The target, a CheW-like domain-containing protein from Acinetobacter gerneri: MNNLIFNQNDHHELQHLITASSGLVDAYMIECFENIPMLLPQNIILSAIDCETDAKLIYWHDQPLAVYPIHHPNRKKGVALVIEAENQSDRFVLLCDAMPKAVRIRISELVDDLEQELSPHIYQVVRFMEQLYQIPDLDTIQAIAQKSKIPA

The starting design, a 69-residue minibinder: MDDEFIRVLVEVFRPGDIGARYLLLIAMRGPALREFAQYLERVADEVPDDPELQRQARELLEKVRRRLQ

A model of the two together, with the target as the first chain:
Amino acid sequence: MNNLIFNQNDHHELQHLITASSGLVDAYMIECFENIPMLLPQNIILSAIDCETDAKLIYWHDQPLAVYPIHHPNRKKGVALVIEAENQSDRFVLLCDAMPKAVRIRISELVDDLEQELSPHIYQVVRFMEQLYQIPDLDTIQAIAQKSKIPA
Amino acid sequence: MDDEFIRVLVEVFRPGDIGARYLLLIAMRGPALREFAQYLERVADEVPDDPELQRQARELLEKVRRRLQ
């Protein structure tokens, strides 16, 4: 069983974190070309797959997934991160330079950075331990990726 | 998309910065949404000293249930 799959113990811990006091969230830092790195909870990244950066579709458990590239344009090899969605048919791939870095976030220490102008696909820029991260607008990114999947 | 959803998360969980709230909202994609619905049911029924929270939990619970359909 992949540790990225949300199980009963993970659900209990998440509930505990959100109902009691300042919580800990296991997250991934994901580098983006010419952007502040993304910060995403580990539970929504279902898999990480080595791939070629020119891939337009990535197959995962026989499901063709649309691709949203965030890798450096000169890289030929990258990592496909399978991203959870409300509907399984809406799952998609963030195509990255490298494996994401695990970061344990203390929610009470995550502070909005108000000095950055937000691009259309960023909900908010935050600071944690003197590092900047973006919290992406995943719904918009998902929609863009799914539109690129239109069959020829 | 879900300004009301985010507003209720702020009031139910704790005051905090917008980024932290979005990070938690993202963590509720897929199966986590059903668990959040279960949490809201408990809040609506079992937090007797905060009737405003109970009302907000019930309102959000109906929106979450429609989304789960």

The site combined a largely hydrophobic patch on the target (L39, L40, P41, I107, I135, L138) with polar neighbors such as N43, D112 and Y123. The binder laid its second helix across it, with L23, L24 and I26 against the patch and the backbone of I18 and G19 hydrogen bonded to target D112. All structures and binding outcomes here came from computational prediction, not measurement.

Trial 1 was A32E, in the binder's third helix, where the alanine had no steady target contact. The predicted effect on affinity was beneficial, and this became the best design so far. E32 found no steady partner either, but the pose shifted: binder Y22 hydrogen bonded to the backbone of target L138, and binder K63 reached target Y123 and D137. Any benefit was probably indirect.

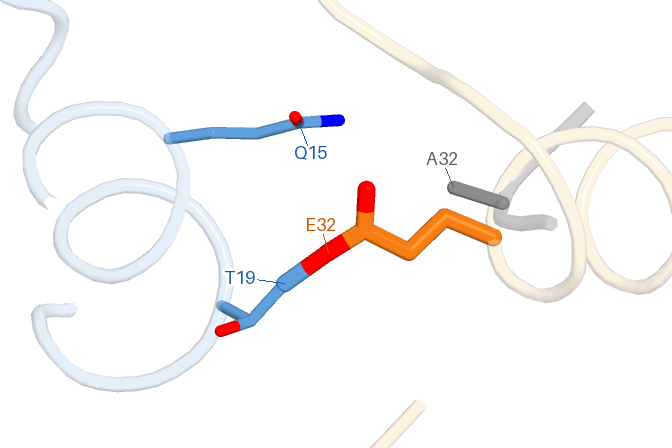
A32E near target Q15 and T19, with the old binder overlaid on the new pose, the old side chain gray, the new one orange and target residues blue. Only one of the repeated predictions is pictured each time, with dashes for its possible hydrogen bonds; the text counts only contacts that most of the models share.

Trial 2 paired A27Y with E32K. A27 had rested on target P41 and made a backbone hydrogen bond to N43, while E32 had no steady contact. This binder was expected to bind less avidly than the best design so far. Y27 kept the alanine's contacts and K32 only grazed target N43, but in the shifted pose binder K63 left target Y123 and D137, and binder G16 lost its backbone bond to target D112. Either substitution could have been responsible.

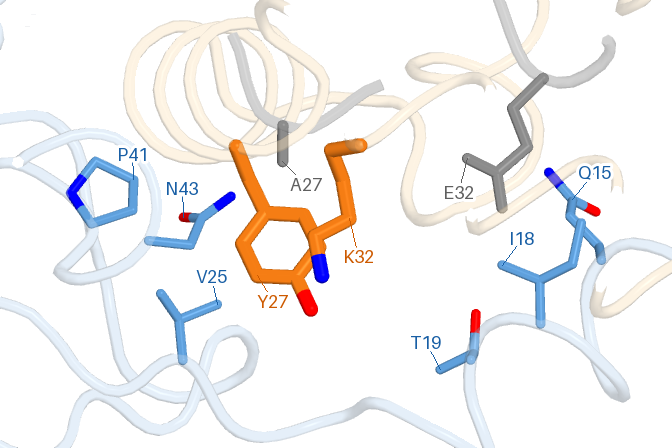
A27Y and E32K, with target V25, P41 and N43.

Trial 3 combined I18Q and L23Q. Besides its backbone bond, I18 had lain against target Y123 and Q124, and L23 had sat on target L39, L40 and P41. The predicted strength of binding shrank sharply, and the pair was dropped. No reliable pose emerged. Burying a polar amide in the hydrophobic patch at position 23 was a plausible cause, though the trial could not separate the two changes.

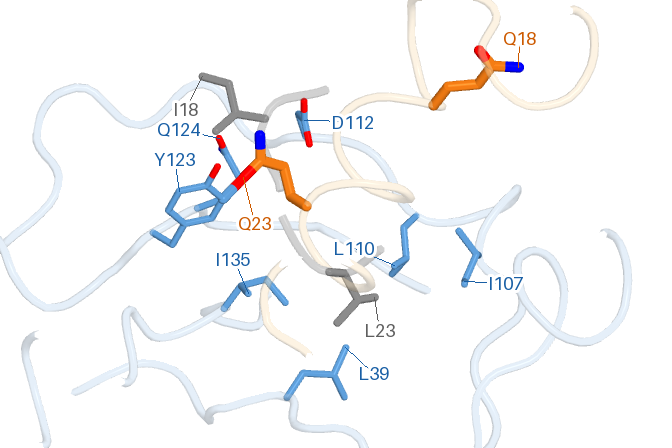
L23Q and I18Q, with target L39, I107, D112, Y123 and I135.

Trial 4 tried A27K, at the alanine on target P41, with K63E, at a lysine that touched target Y123 and formed salt bridges with D137 and D139. Essentially no effect on affinity was expected, so neither was kept. K27 added contact with target V25, while E63 had no steady partner. Either the salt bridges were worth little, as exposed ones often are, or the new packing offset their loss.

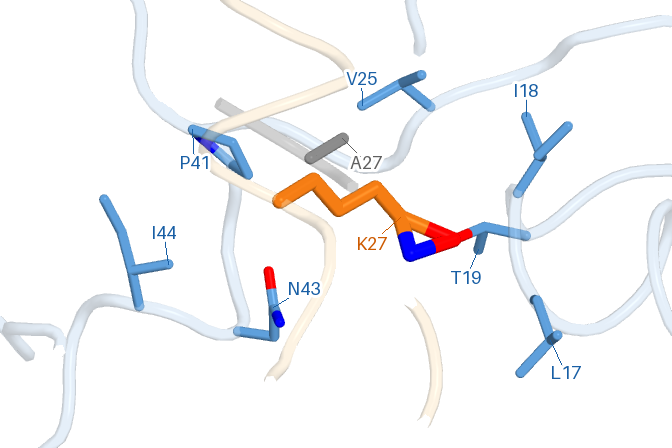
A27K, with target V25, P41 and N43.

Trial 5 made L23R and K63R, replacing the leucine on target L39, L40 and P41 and the lysine beside target D137 and D139. The binder was predicted to bind far less avidly than the best design so far. It could not be placed with confidence. K63R preserved the charge, so the likelier culprit was the arginine pushed into the hydrophobic patch.

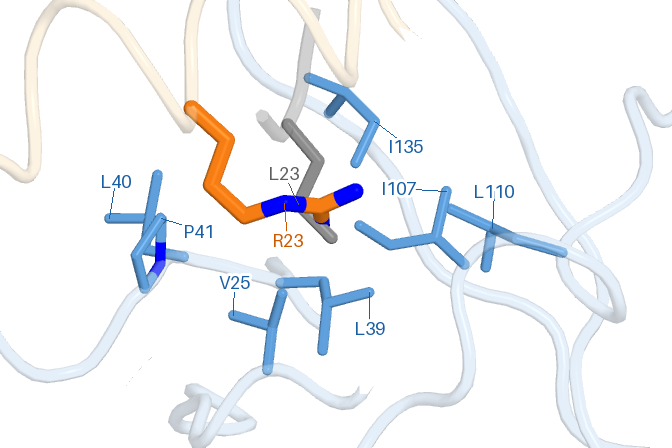
L23R, with target L39, L40, P41, I107 and I135.

Trial 6 was I18L with Y22W. I18 had touched target Y123 and Q124, and Y22 had lain along target Y123, I135 and D137 while hydrogen bonding to the L138 backbone. The modelled strength of binding persisted, and the best design so far stayed in place. L18 retained only the backbone bond to target D112, and W22 only the contact with Y123. The pose shifted and binder I26 regained target L40, but the contacts did not clearly explain the tolerance.

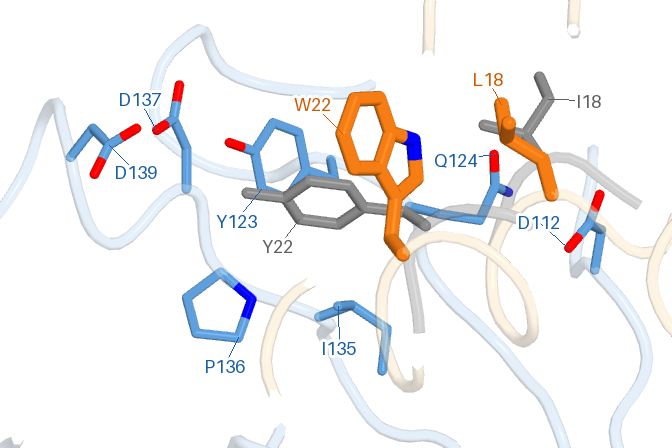
Y22W and I18L, with target D112, Y123, Q124, I135 and D137.

Trial 7 introduced V12I and E32N, at positions without steady target contacts. The computed effect on affinity was detrimental. I12 still had no partner, and N32 merely brushed target L14 and N43. As in trial 2, the binder's G16 and K63 lost contacts in a shifted pose. Both trials removed E32, suggesting that the glutamate favored the earlier arrangement, although neither changed it alone.

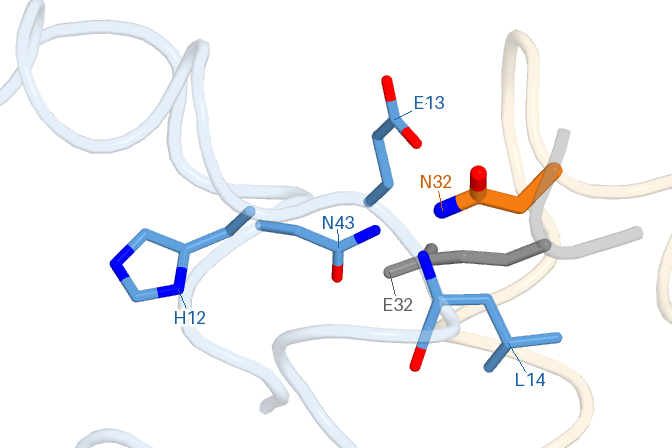
E32N near target E13, L14 and N43, with the old binder overlaid on the new pose.

Trial 8 combined D17L and I18Q. Both old residues had made backbone bonds to target D112, and I18 also touched Y123 and Q124. This binder was expected to bind far more avidly, and it became the best design so far. The backbone bonds survived, the new leucine packed against target V111, and Q18 hydrogen bonded to target Y123. With the pose shifted, binder L23 also reached target L110. Removing a negative charge beside target D112 may have helped, along with the new contacts. Since I18Q was acceptable here, L23Q looked more suspect in trial 3.

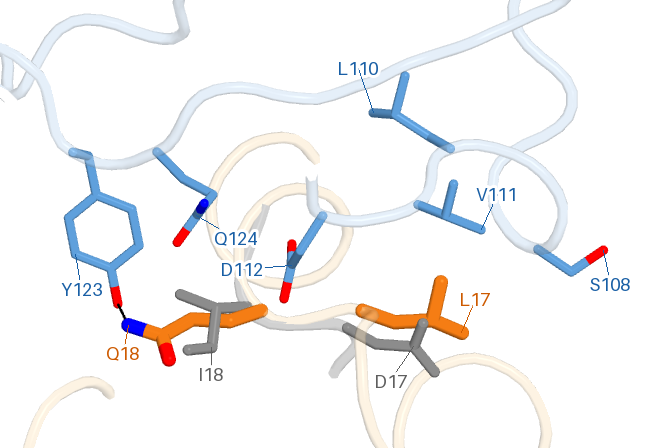
I18Q and D17L, with target V111, D112, Y123 and Q124.

Trial 9 tried L17F and A20H. Binder L17 had engaged target V111 and D112, and A20 was tucked against target I107 and L110. The predicted strength of binding fell steeply, so both were discarded. F17 had no steady contact, H20 kept only target I107, and binder Q18 came away from target Y123. The rings may have been too bulky for this close-fitting stretch.

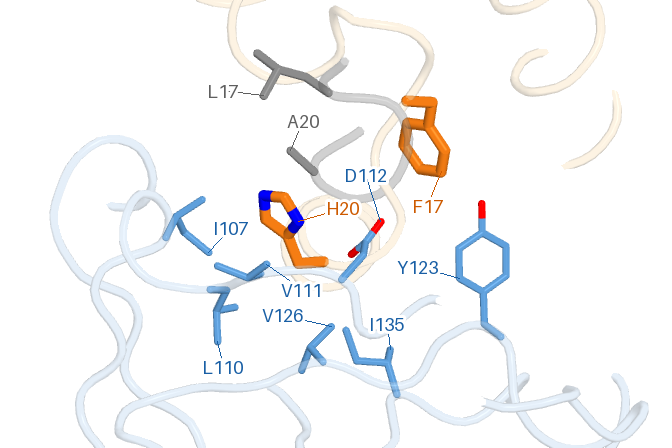
L17F and A20H near target I107, L110, V111 and D112, with the old binder overlaid on the new pose.

Trial 10 was P48R, in a binder loop with no steady target contact at that position. The expected effect on affinity was detrimental. R48 made no contact either, yet the pose moved and binder Q18 lost its hydrogen bond to target Y123. Local contacts could not explain this; perhaps the proline had helped hold the binder's shape.

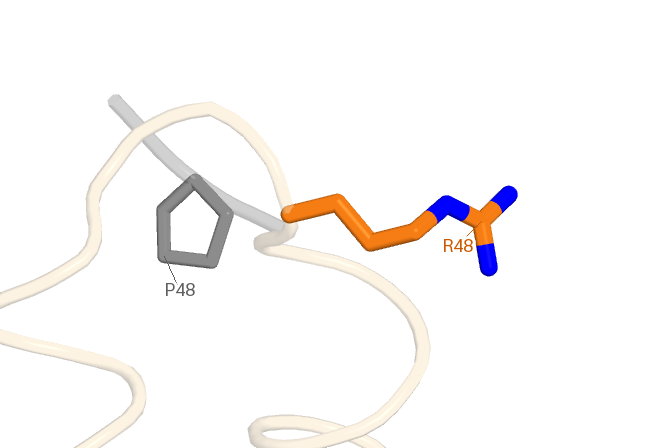
P48R, with the old binder overlaid on the new pose and no target residue near enough to draw.

Trial 11 made Q18I alone, reverting the glutamine that packed against and hydrogen bonded to target Y123. The binder was predicted to bind less avidly than the best design so far, so Q18 stayed. The isoleucine kept the backbone bond and leaned on target D112, but lost Y123. This isolated a contribution from Q18 in that design, probably through its polar tip.

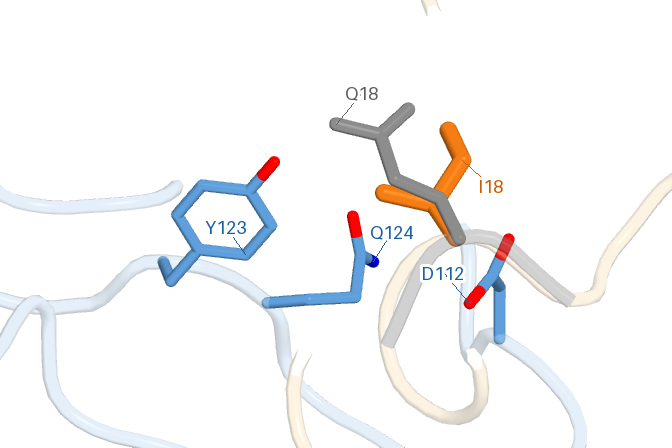
Q18I, with target D112, Y123 and Q124.

Trial 12 paired A27M with M28F. A27 had contacted target P41 and N43, and M28 had no steady partner. The computed strength of binding grew, making this the best design so far. M27 kept the alanine's contacts and extended to target L17 and V25, while F28 settled on target L14, L17 and I18. The pose shifted, bringing binder F5 onto target L14 and I18 and taking binder Q18 off target Y123. Together, the substitutions probably helped by covering this additional hydrophobic surface.

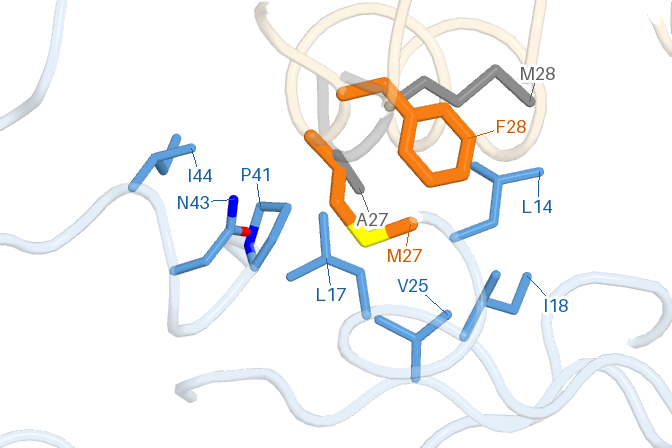
A27M and M28F, with target L14, L17, I18, V25 and P41.

Trial 13 was A20K with E35Q. A20 had sat against target I107 and L110, and E35 had touched target L14 and hydrogen bonded to the backbone of E13 and L14. The predicted effect on affinity was strongly detrimental. K20 gained hydrogen bonds to the target backbone at I107 and L110, whereas Q35 lost the glutamate's bonds and lay on target L17. Crowding a charge into position 20, loosening the hold on the target's helix, or both could have outweighed the new bonds.

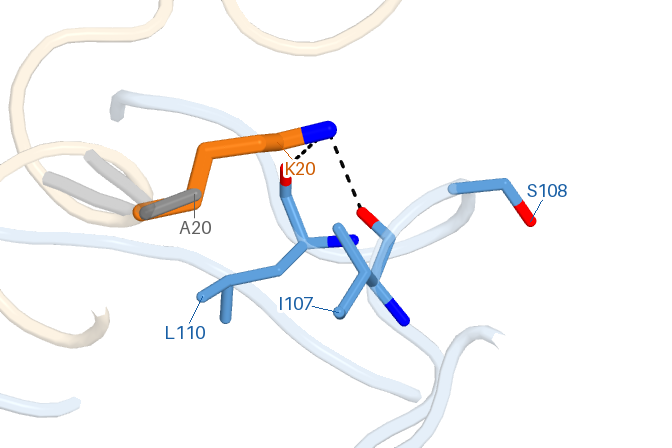
A20K, with target I107, S108 and L110.

Trial 14 combined G19P and F28L. G19 had made a backbone bond to target D112, and F28 had covered target L14, L17 and I18. This binder was expected to bind much less avidly than the best design so far. In the shifted pose P19 met target L110, V111 and Q124, but proline has no backbone NH to donate, and the D112 bond was gone. L28 only skimmed target L17 and E86. Either loss could have been costly.

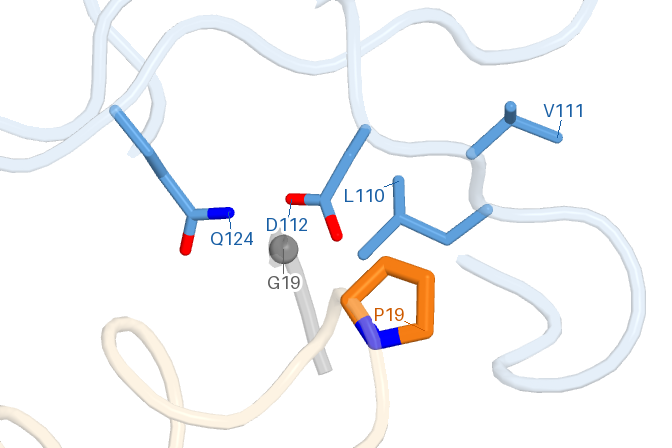
G19P near target L110, V111, D112 and Q124, with the old binder overlaid on the new pose.

Trial 15 tried A20W and L23V. A20 had faced target I107 and L110, and L23 had packed against target P41, I107 and I135. The modelled strength of binding dropped sharply, with no dependable pose. Tryptophan was probably too large for the alanine's space, and valine may have been too short to fill the leucine's.

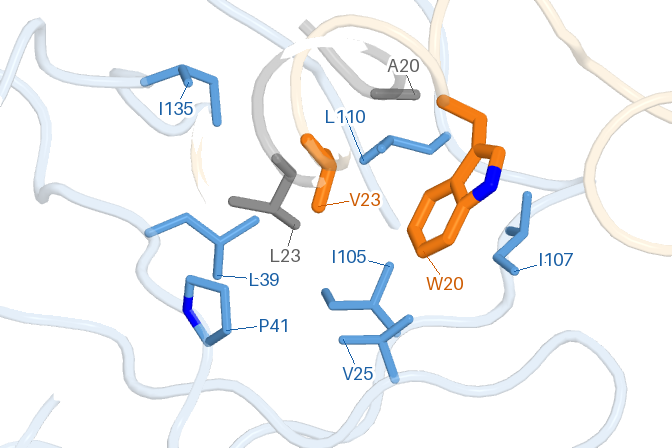
L23V and A20W, with target P41, I107, L110 and I135.

Trial 16 made Q18R and P31D. By then Q18 contributed only its backbone bond to target D112, and P31 rested on target E13. Little or no effect on affinity was expected, and neither was carried forward. R18 hydrogen bonded to target Q124 and the Y123 backbone, while D31 put a negative charge near target E13. A gain and a repulsion may have cancelled, or both may have been minor.

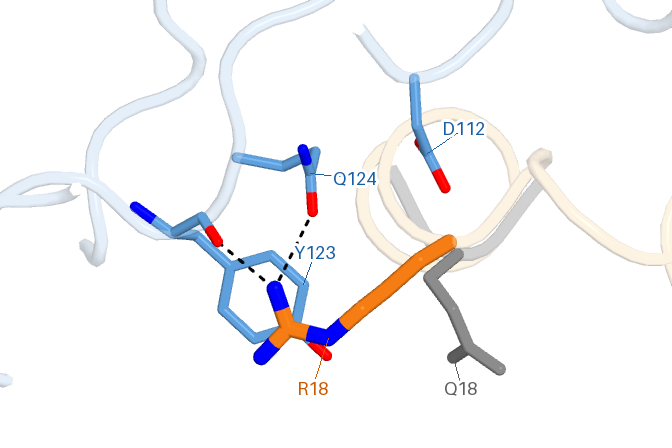
Q18R, with target D112, Y123 and Q124.

Trial 17 was E4Y, at a first-helix residue lying on target S21. The binder was predicted to bind about as avidly as the best design so far, which was retained. Y4 touched the same serine, and binder F5 traded target L14 and I18 for L17 and S21. The ring apparently offered little extra at this edge of the interface.

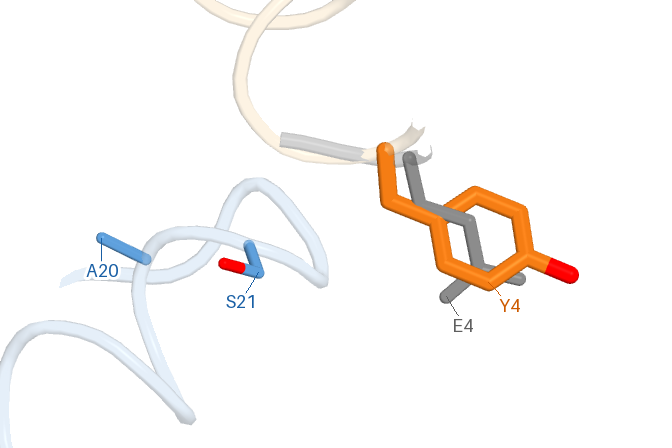
E4Y, with target A20 and S21.

Trial 18 was Q38H, at a third-helix position lacking steady target contact. The computed strength of binding held about level, and the substitution was not kept. H38 also found no partner, consistent with a position outside the interface.

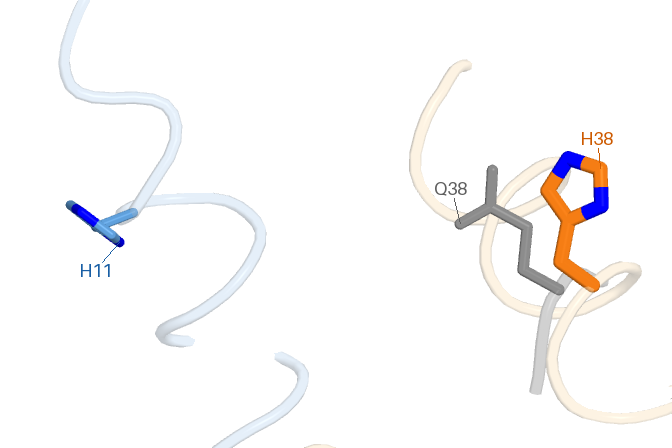
Q38H, with target H11.

The best design overall came from trial 12 and carried D17L, I18Q, A27M, M28F and A32E. It had a confidently modelled interface and was predicted to bind far better than the start.

Its sequence: MDDEFIRVLVEVFRPGLQGARYLLLIMFRGPELREFAQYLERVADEVPDDPELQRQARELLEKVRRRLQ

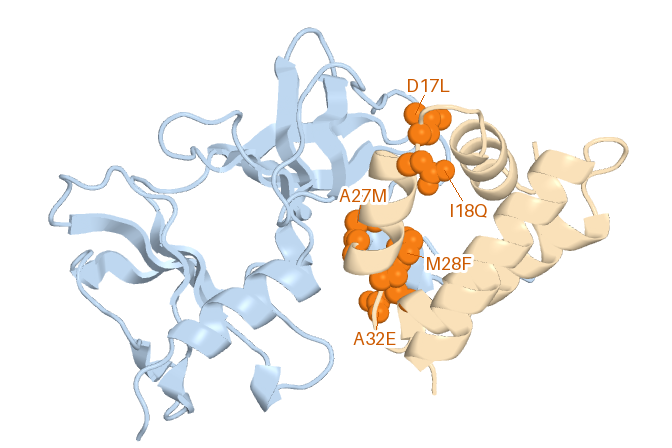
The final complex, with the target pale blue, the binder pale orange and side chains that differ from the start shown as orange spheres.

Overall, the predictions favored a binder whose backbone at positions 16 to 19 hydrogen bonded to target D112, with glycine at 19 and leucine at 17 against target V111. Glutamine beat isoleucine at 18 while it could reach target Y123. The hydrophobic center appeared to want a small residue at 20, against target I107 and L110, and leucine at 23, against target P41, I107 and I135. Every variant altering either was predicted to fare much worse, though each carried another substitution too.

The predictions also favored methionine at 27 together with phenylalanine at 28, extending the hydrophobic contact to target L14, L17, I18 and V25. Glutamate was preferred at 32, where it ended up hydrogen bonded to target H16 despite the nearby E13, and E35 and P48 looked worth keeping. The changes they argued against were bulk or charge at 20, polar or shorter side chains at 23 and, more tentatively, phenylalanine at 17, proline at 19 and a smaller residue at 28.